Substitutions in a minibinder against a bacterial ABM domain-containing protein

The target was a bacterial ABM domain-containing protein.

Target sequence: MYGLIGRMLSVDGQRDALLDLLLEGTGEMPGCVSYIVARDPKDPNGIWITEVWETQAHHMASLKLPAVQTTIAKARPIIAGFAERFETEPVLRS

Starting binder sequence: MDKYYLLKIKYKDSKGKKESRYGAIIEKEDGEVNLVIYKKDKNGKIDVEKKASADNFEELFMIIFDFMLKKLGVPQHTIFIKQVN

Backbone model:
Amino acid sequence: MYGLIGRMLSVDGQRDALLDLLLEGTGEMPGCVSYIVARDPKDPNGIWITEVWETQAHHMASLKLPAVQTTIAKARPIIAGFAERFETEPVLRS
Amino acid sequence: MDKYYLLKIKYKDSKGKKESRYGAIIEKEDGEVNLVIYKKDKNGKIDVEKKASADNFEELFMIIFDFMLKKLGVPQHTIFIKQVN
């Protein structure tokens, strides 16, 4: 299992538009076990993203998926930055 | 065509003082990314502290995170990025 916990920053006033793009483009990704986006309640531009993948290779391959590439292209003008990033080794209940 | 990005990396040093580093990224059409990280002094003089290349942005951000943690001793920072072309 391969996990990522990250915080992305939107351009001012664009957080919900960015959330909509992320949800639109990440619905069907091979090897994705979980993909959760959330508002940061302490930062009006902050988005927390929690990902679980079967392998790191599945995560890397997802960046080449047409839907993901379309999402990245639409999102790029309204992404202001990246903050916290943690690689994890998720443990799932059996 | 190549895409150009400017970075501002904000953090607090070990004494809690707010500091910044700066960077530039060139993204080639084939996906190769080239990075410089630099410091500006109060006179605007540029001191390049890191140059790197990677096959994609994910690897390049891993290089930036590693530089901040291992070279500068900064475990927590924020990268602001803006495409300029």

All structures and effects on binding described here were computed, not measured.

The first variant, E58Y in the binder's helix, was predicted to be helpful. The glutamate had rested against target L63, while the tyrosine reached both L63 and I72, and its ring probably suited these aliphatic side chains better than a charged group did. Binder N56 and E59 also settled against target I72 and L63, respectively. Y58 was kept.

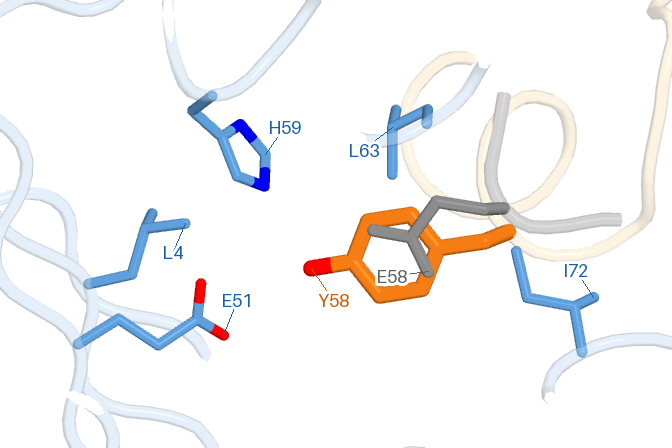
E58Y near target H59, L63 and I72, with the old side chain gray, the new one orange and target residues blue. In every panel, a dashed line is a polar contact in that particular model; the text counts only contacts that most of the models share.

E27D with Q76P brought a large predicted loss, and the binder could no longer be placed reliably. Binder E27 had formed a salt bridge with target R76, and binder Q76, in a loop, had touched target F86. Aspartate has a shorter reach and proline restricts the backbone, so either could have been responsible. Both were discarded.

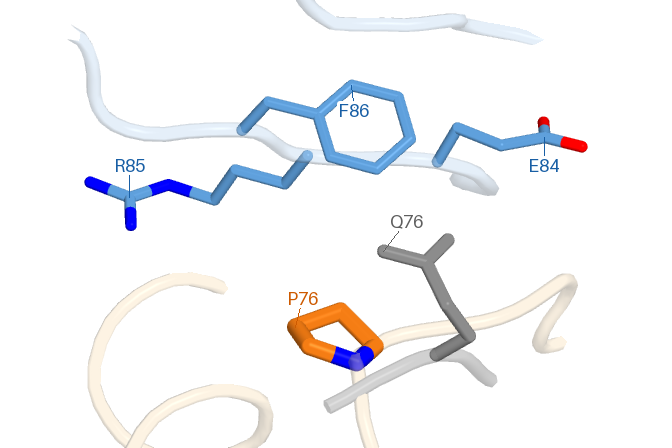
Q76P with target E84, R85 and F86.

Pairing E27D with I79K also scored far below the best design so far and left the binding mode uncertain. Binder I79, in the fifth strand, had hydrogen-bonded to target F82, backbone to backbone. Lysine can make the same bond but favors a strand less than isoleucine does. Its effect could not be separated from that of E27D, and neither was kept.

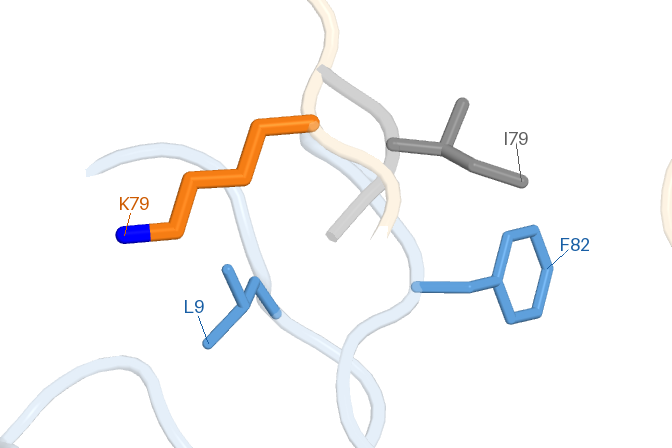
I79K with target L9 and F82.

N56Y with I81L gave a predicted gain. The binder's loop residue N56 had hydrogen-bonded to the backbone of target L63 and touched I72; the tyrosine lay instead against target K64 and Q69, whose methylene groups can support a ring. Binder L81 preserved the backbone hydrogen bond to target A80. Binder D55 and E59 lost salt bridges to target K64, while binder Q76 gained a hydrogen bond to the backbone of target R85. The substitutions were not tested separately, and both were carried forward.

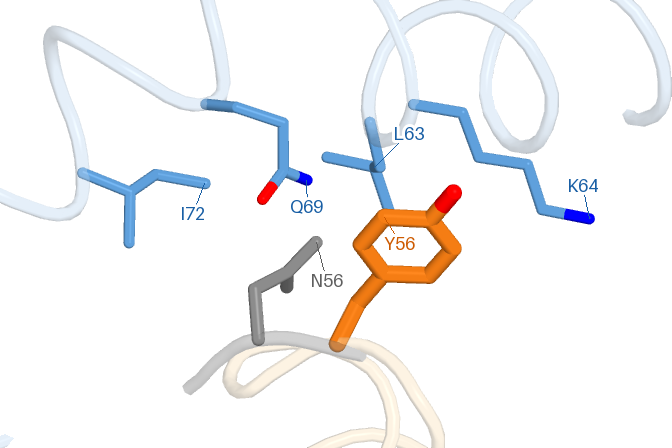
N56Y with target L63, K64, Q69 and I72.

F80Y was predicted to be harmless but brought no clear benefit. The binder's phenylalanine had only grazed target L9, A80 and G81. The tyrosine sat more firmly against L9, but its hydroxyl found no hydrogen-bonding partner on the target, and it was not adopted.

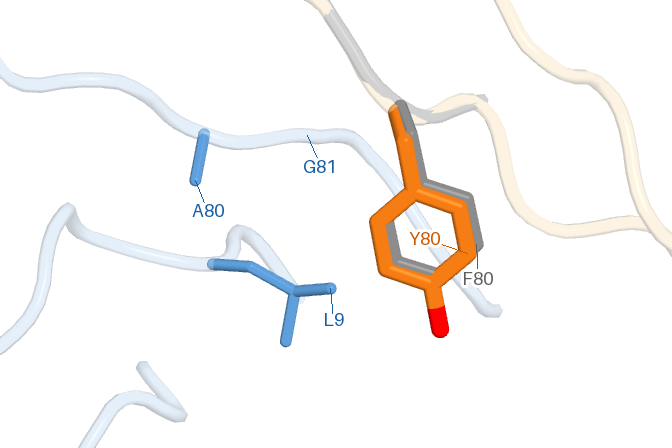
F80Y with target L9, A80 and G81.

The variant carrying G23A and Y58Q was expected to be a stronger binder. Q58 retained the tyrosine's contacts with target L63 and I72 and added a hydrogen bond to the L63 backbone, and binder M62 also came against L63. Glutamine offers methylene groups for packing and an amide that, unlike the original glutamate, can donate a hydrogen bond. Binder position 23 had no lasting target contact in either form, though an effect on the fold was possible. Both substitutions were kept.

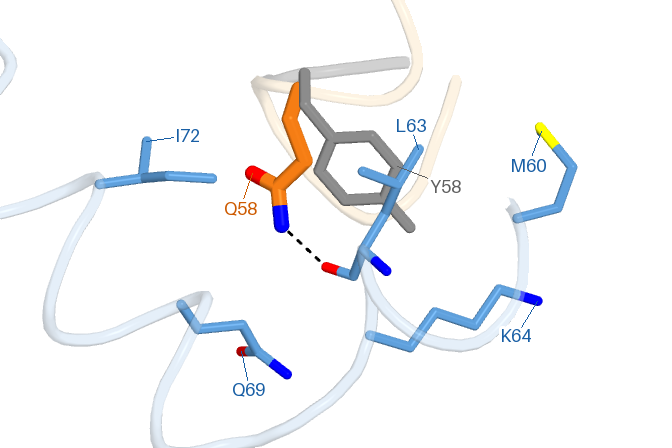
Y58Q with target M60, L63, K64, Q69 and I72.

E27D with Y56F was predicted to be very harmful, yielding no trustworthy model of the complex. Y56F removed only a hydroxyl from the ring that had lain against target K64 and Q69. E27D had now appeared in three heavy losses, which suggested that aspartate was too short for the salt bridge to target R76, although it was never tested alone. The pair was rejected.

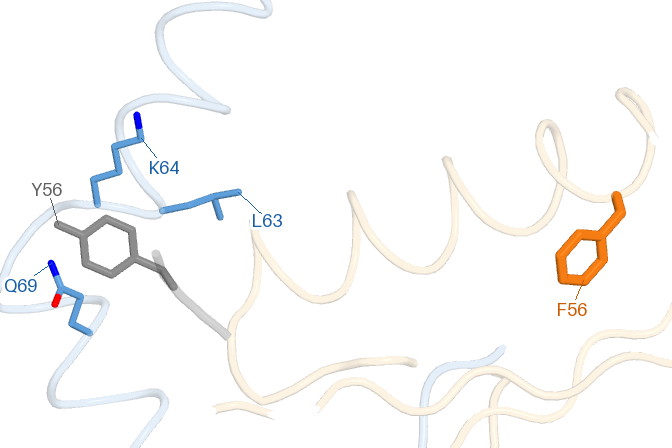
Y56F with target L63, K64 and Q69.

M68F scored about level with the best design so far. Neither side chain at this position in the binder's helix engaged the target consistently. Binder M62 lost its contacts with target M60 and L63 at no evident cost, and M68 stayed.

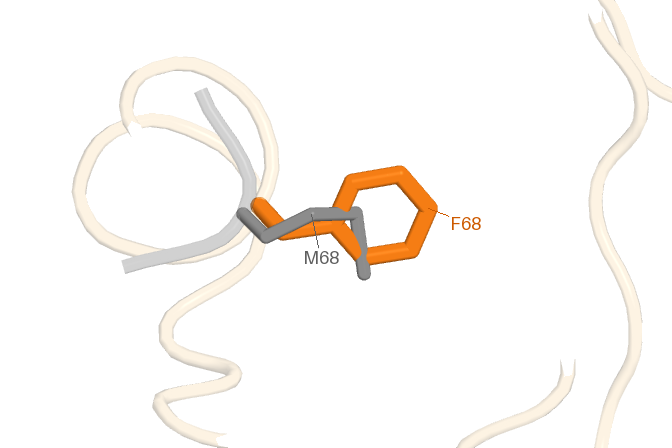
M68F, with no target residue close enough to be drawn.

A large predicted loss followed from I46G with F61A. Binder F61 had lain against target F82, and alanine made no lasting contact in its place, probably because a methyl group could not fill the space between helix and target. Binder I46 had been away from the interface, but glycine there may have weakened the fourth strand. A firmer contact between binder F80 and target L9 did not compensate, and both substitutions were dropped.

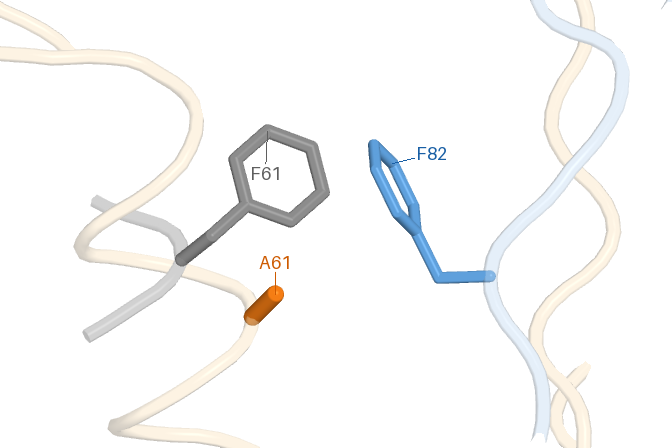
F61A with target F82.

F65K with I79F was expected to make a much weaker binder, and its position on the target was unresolved. The ring of binder F65 had rested against target R85, where lysine would bring one positive charge toward another. Phenylalanine at binder position 79 may also have crowded the strand pairing at target F82. Neither was retained.

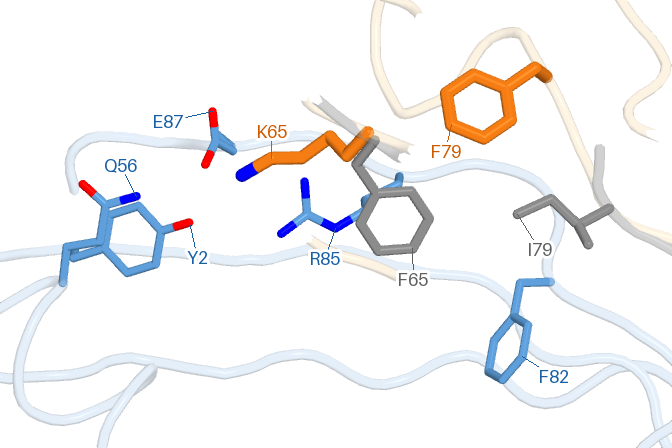
F65K and I79F with target Y2, Q56, F82, R85 and E87.

K8E with F80Y scored above the best design so far, and both were carried forward. The contacts did not explain the gain: binder position 8 stayed clear of the target, and Y80 only brushed target L9, A80 and G81, as F80 had. Since F80Y alone had been neutral in an earlier design, the charge reversal in the first strand was the likelier contributor, perhaps through the binder's own fold or overall charge.

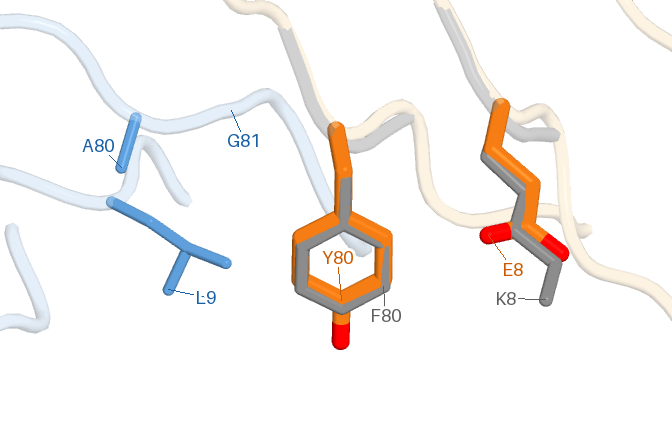
F80Y with target L9, A80 and G81, in the variant that also carried K8E.

For K50F with L60T, the prediction was a severe loss, with no dependable placement of the binder. Neither original residue had been in regular contact with the target, so the interface offered no explanation. Threonine is a poorer helix former than leucine and may have disturbed the fold. Both were discarded.

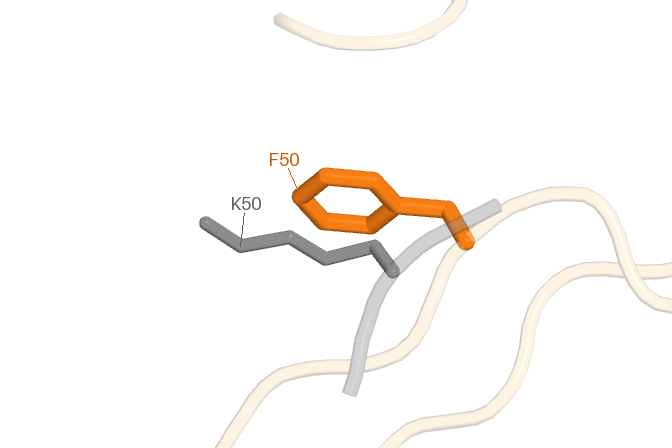
K50F, with no target residue close enough to be drawn.

Y56S with L81I fell far below the best design so far in predicted binding, and no convincing complex emerged. Serine removed the ring that had covered target K64 and Q69. Isoleucine at binder position 81 had hydrogen-bonded to target A80 in earlier designs, so the serine was the more plausible cause, though not a proven one. Y56 and L81 remained.

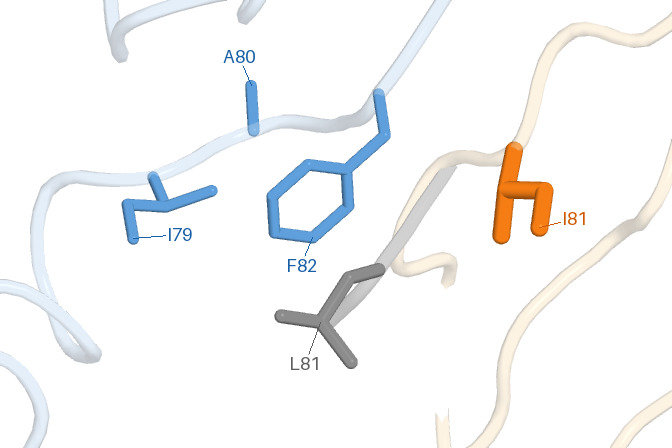
L81I with target I79, A80 and F82.

F57W with F65D was predicted to be strongly harmful and left the docking in doubt. Binder F57 and F65 had lain against target R76 and R85, respectively. Tryptophan may have been too bulky for the first site. At the second, aspartate offered an opposite charge but fared no better than lysine had, hinting that the ring's broad surface mattered more than charge. The pair was set aside.

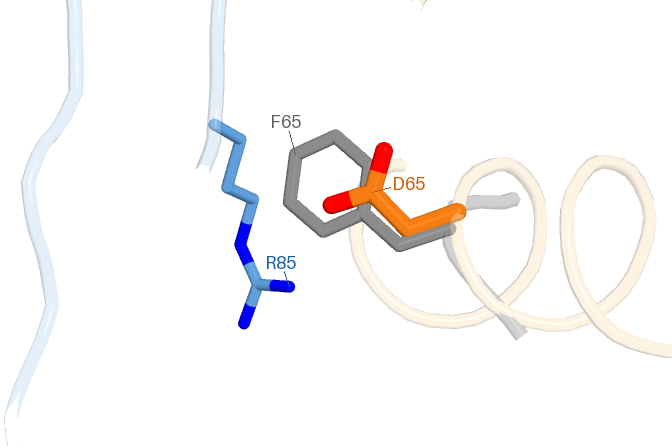
F65D with target R85.

E27Y with F65L likewise produced a large predicted loss and an unreliable model. Tyrosine could not supply the salt bridge to target R76, and leucine, though hydrophobic, lacked the flat face that F65 had presented to target R85. Either could account for the result, and neither was kept.

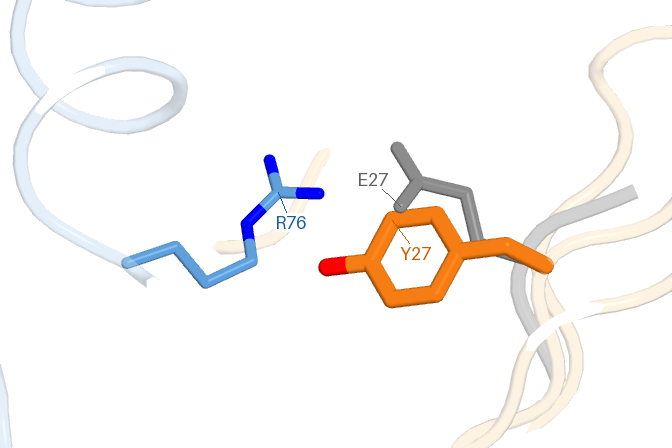
E27Y with target R76.

The variant with E27Q and T78V was expected to be a weaker binder, by a smaller margin. Q27 still reached target R76, but through a hydrogen bond in place of the salt bridge, and binder K3 again lay near that like-charged arginine. V78 touched target A83 as the threonine had. The lost negative charge was the more apparent cause, although the valine could not be excluded. Both were rejected.

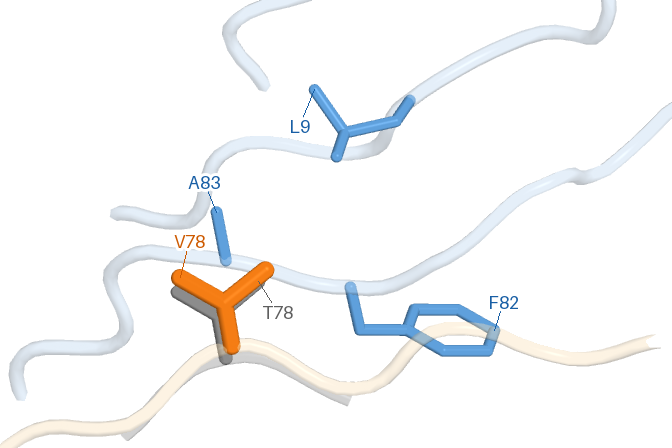
T78V with target L9, F82 and A83.

Y5F with I63V was predicted to be helpful, and both were kept. Binder F5 rested against target R76 as the tyrosine had, suggesting that the hydroxyl was dispensable, and binder position 63 remained outside the interface. Binder E59 came against target K64, while binder K3 approached target R76 despite their like charges. These shifts did not clearly explain the gain or assign it to one substitution.

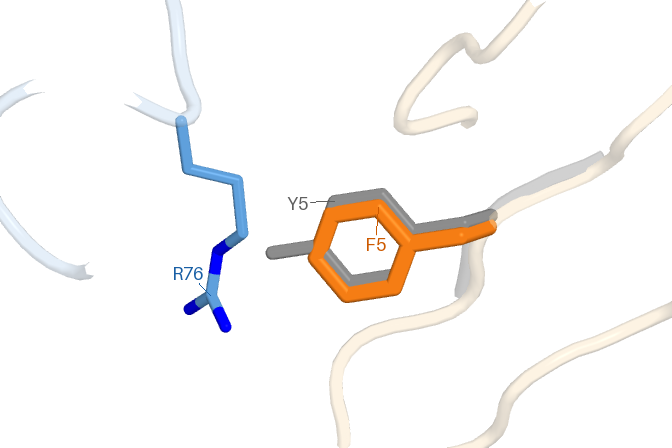
Y5F with target R76.

This variant was the best overall, with a confidently modelled interface and predicted binding far above that of the starting design. It differed from the start by Y5F, K8E, G23A, N56Y, E58Q, I63V, F80Y and I81L.

Final binder sequence: MDKYFLLEIKYKDSKGKKESRYAAIIEKEDGEVNLVIYKKDKNGKIDVEKKASADYFQELFMVIFDFMLKKLGVPQHTIYLKQVN

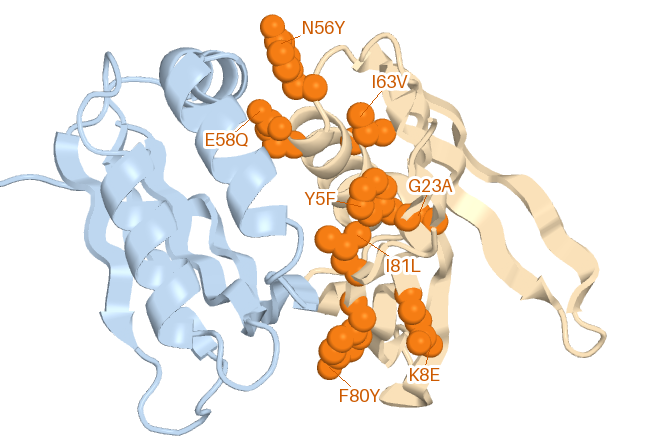
The final complex, with the target pale blue, the binder pale orange and side chains that differ from the start shown as orange spheres.

For this target, the predictions favored a binder strand that paired with the backbone of target A80 and F82, here through L81 and I79, beside a helix that laid phenylalanines 61 and 65 against target F82 and R85. Target R76 was best served by a full-length glutamate at binder position 27, with the rings of binder F5 and F57 alongside. On the target's helical surface, the favored binder residues were a tyrosine at 56 against K64 and Q69, and a glutamine at 58 that touched L63 and I72 and hydrogen-bonded to Q69 and the L63 backbone. Binder E59 added a salt bridge to target K64, and binder M62 covered target H59, M60 and L63.

The predictions disfavored variants that shortened or neutralized binder E27, removed the rings at 56, 61 or 65, or put lysine or phenylalanine at 79. Glycine in a strand and threonine in the helix also accompanied large predicted losses, even away from the interface. Because all these substitutions came in pairs, the case was strongest for the positions that recurred, the glutamate at 27 and the phenylalanine at 65.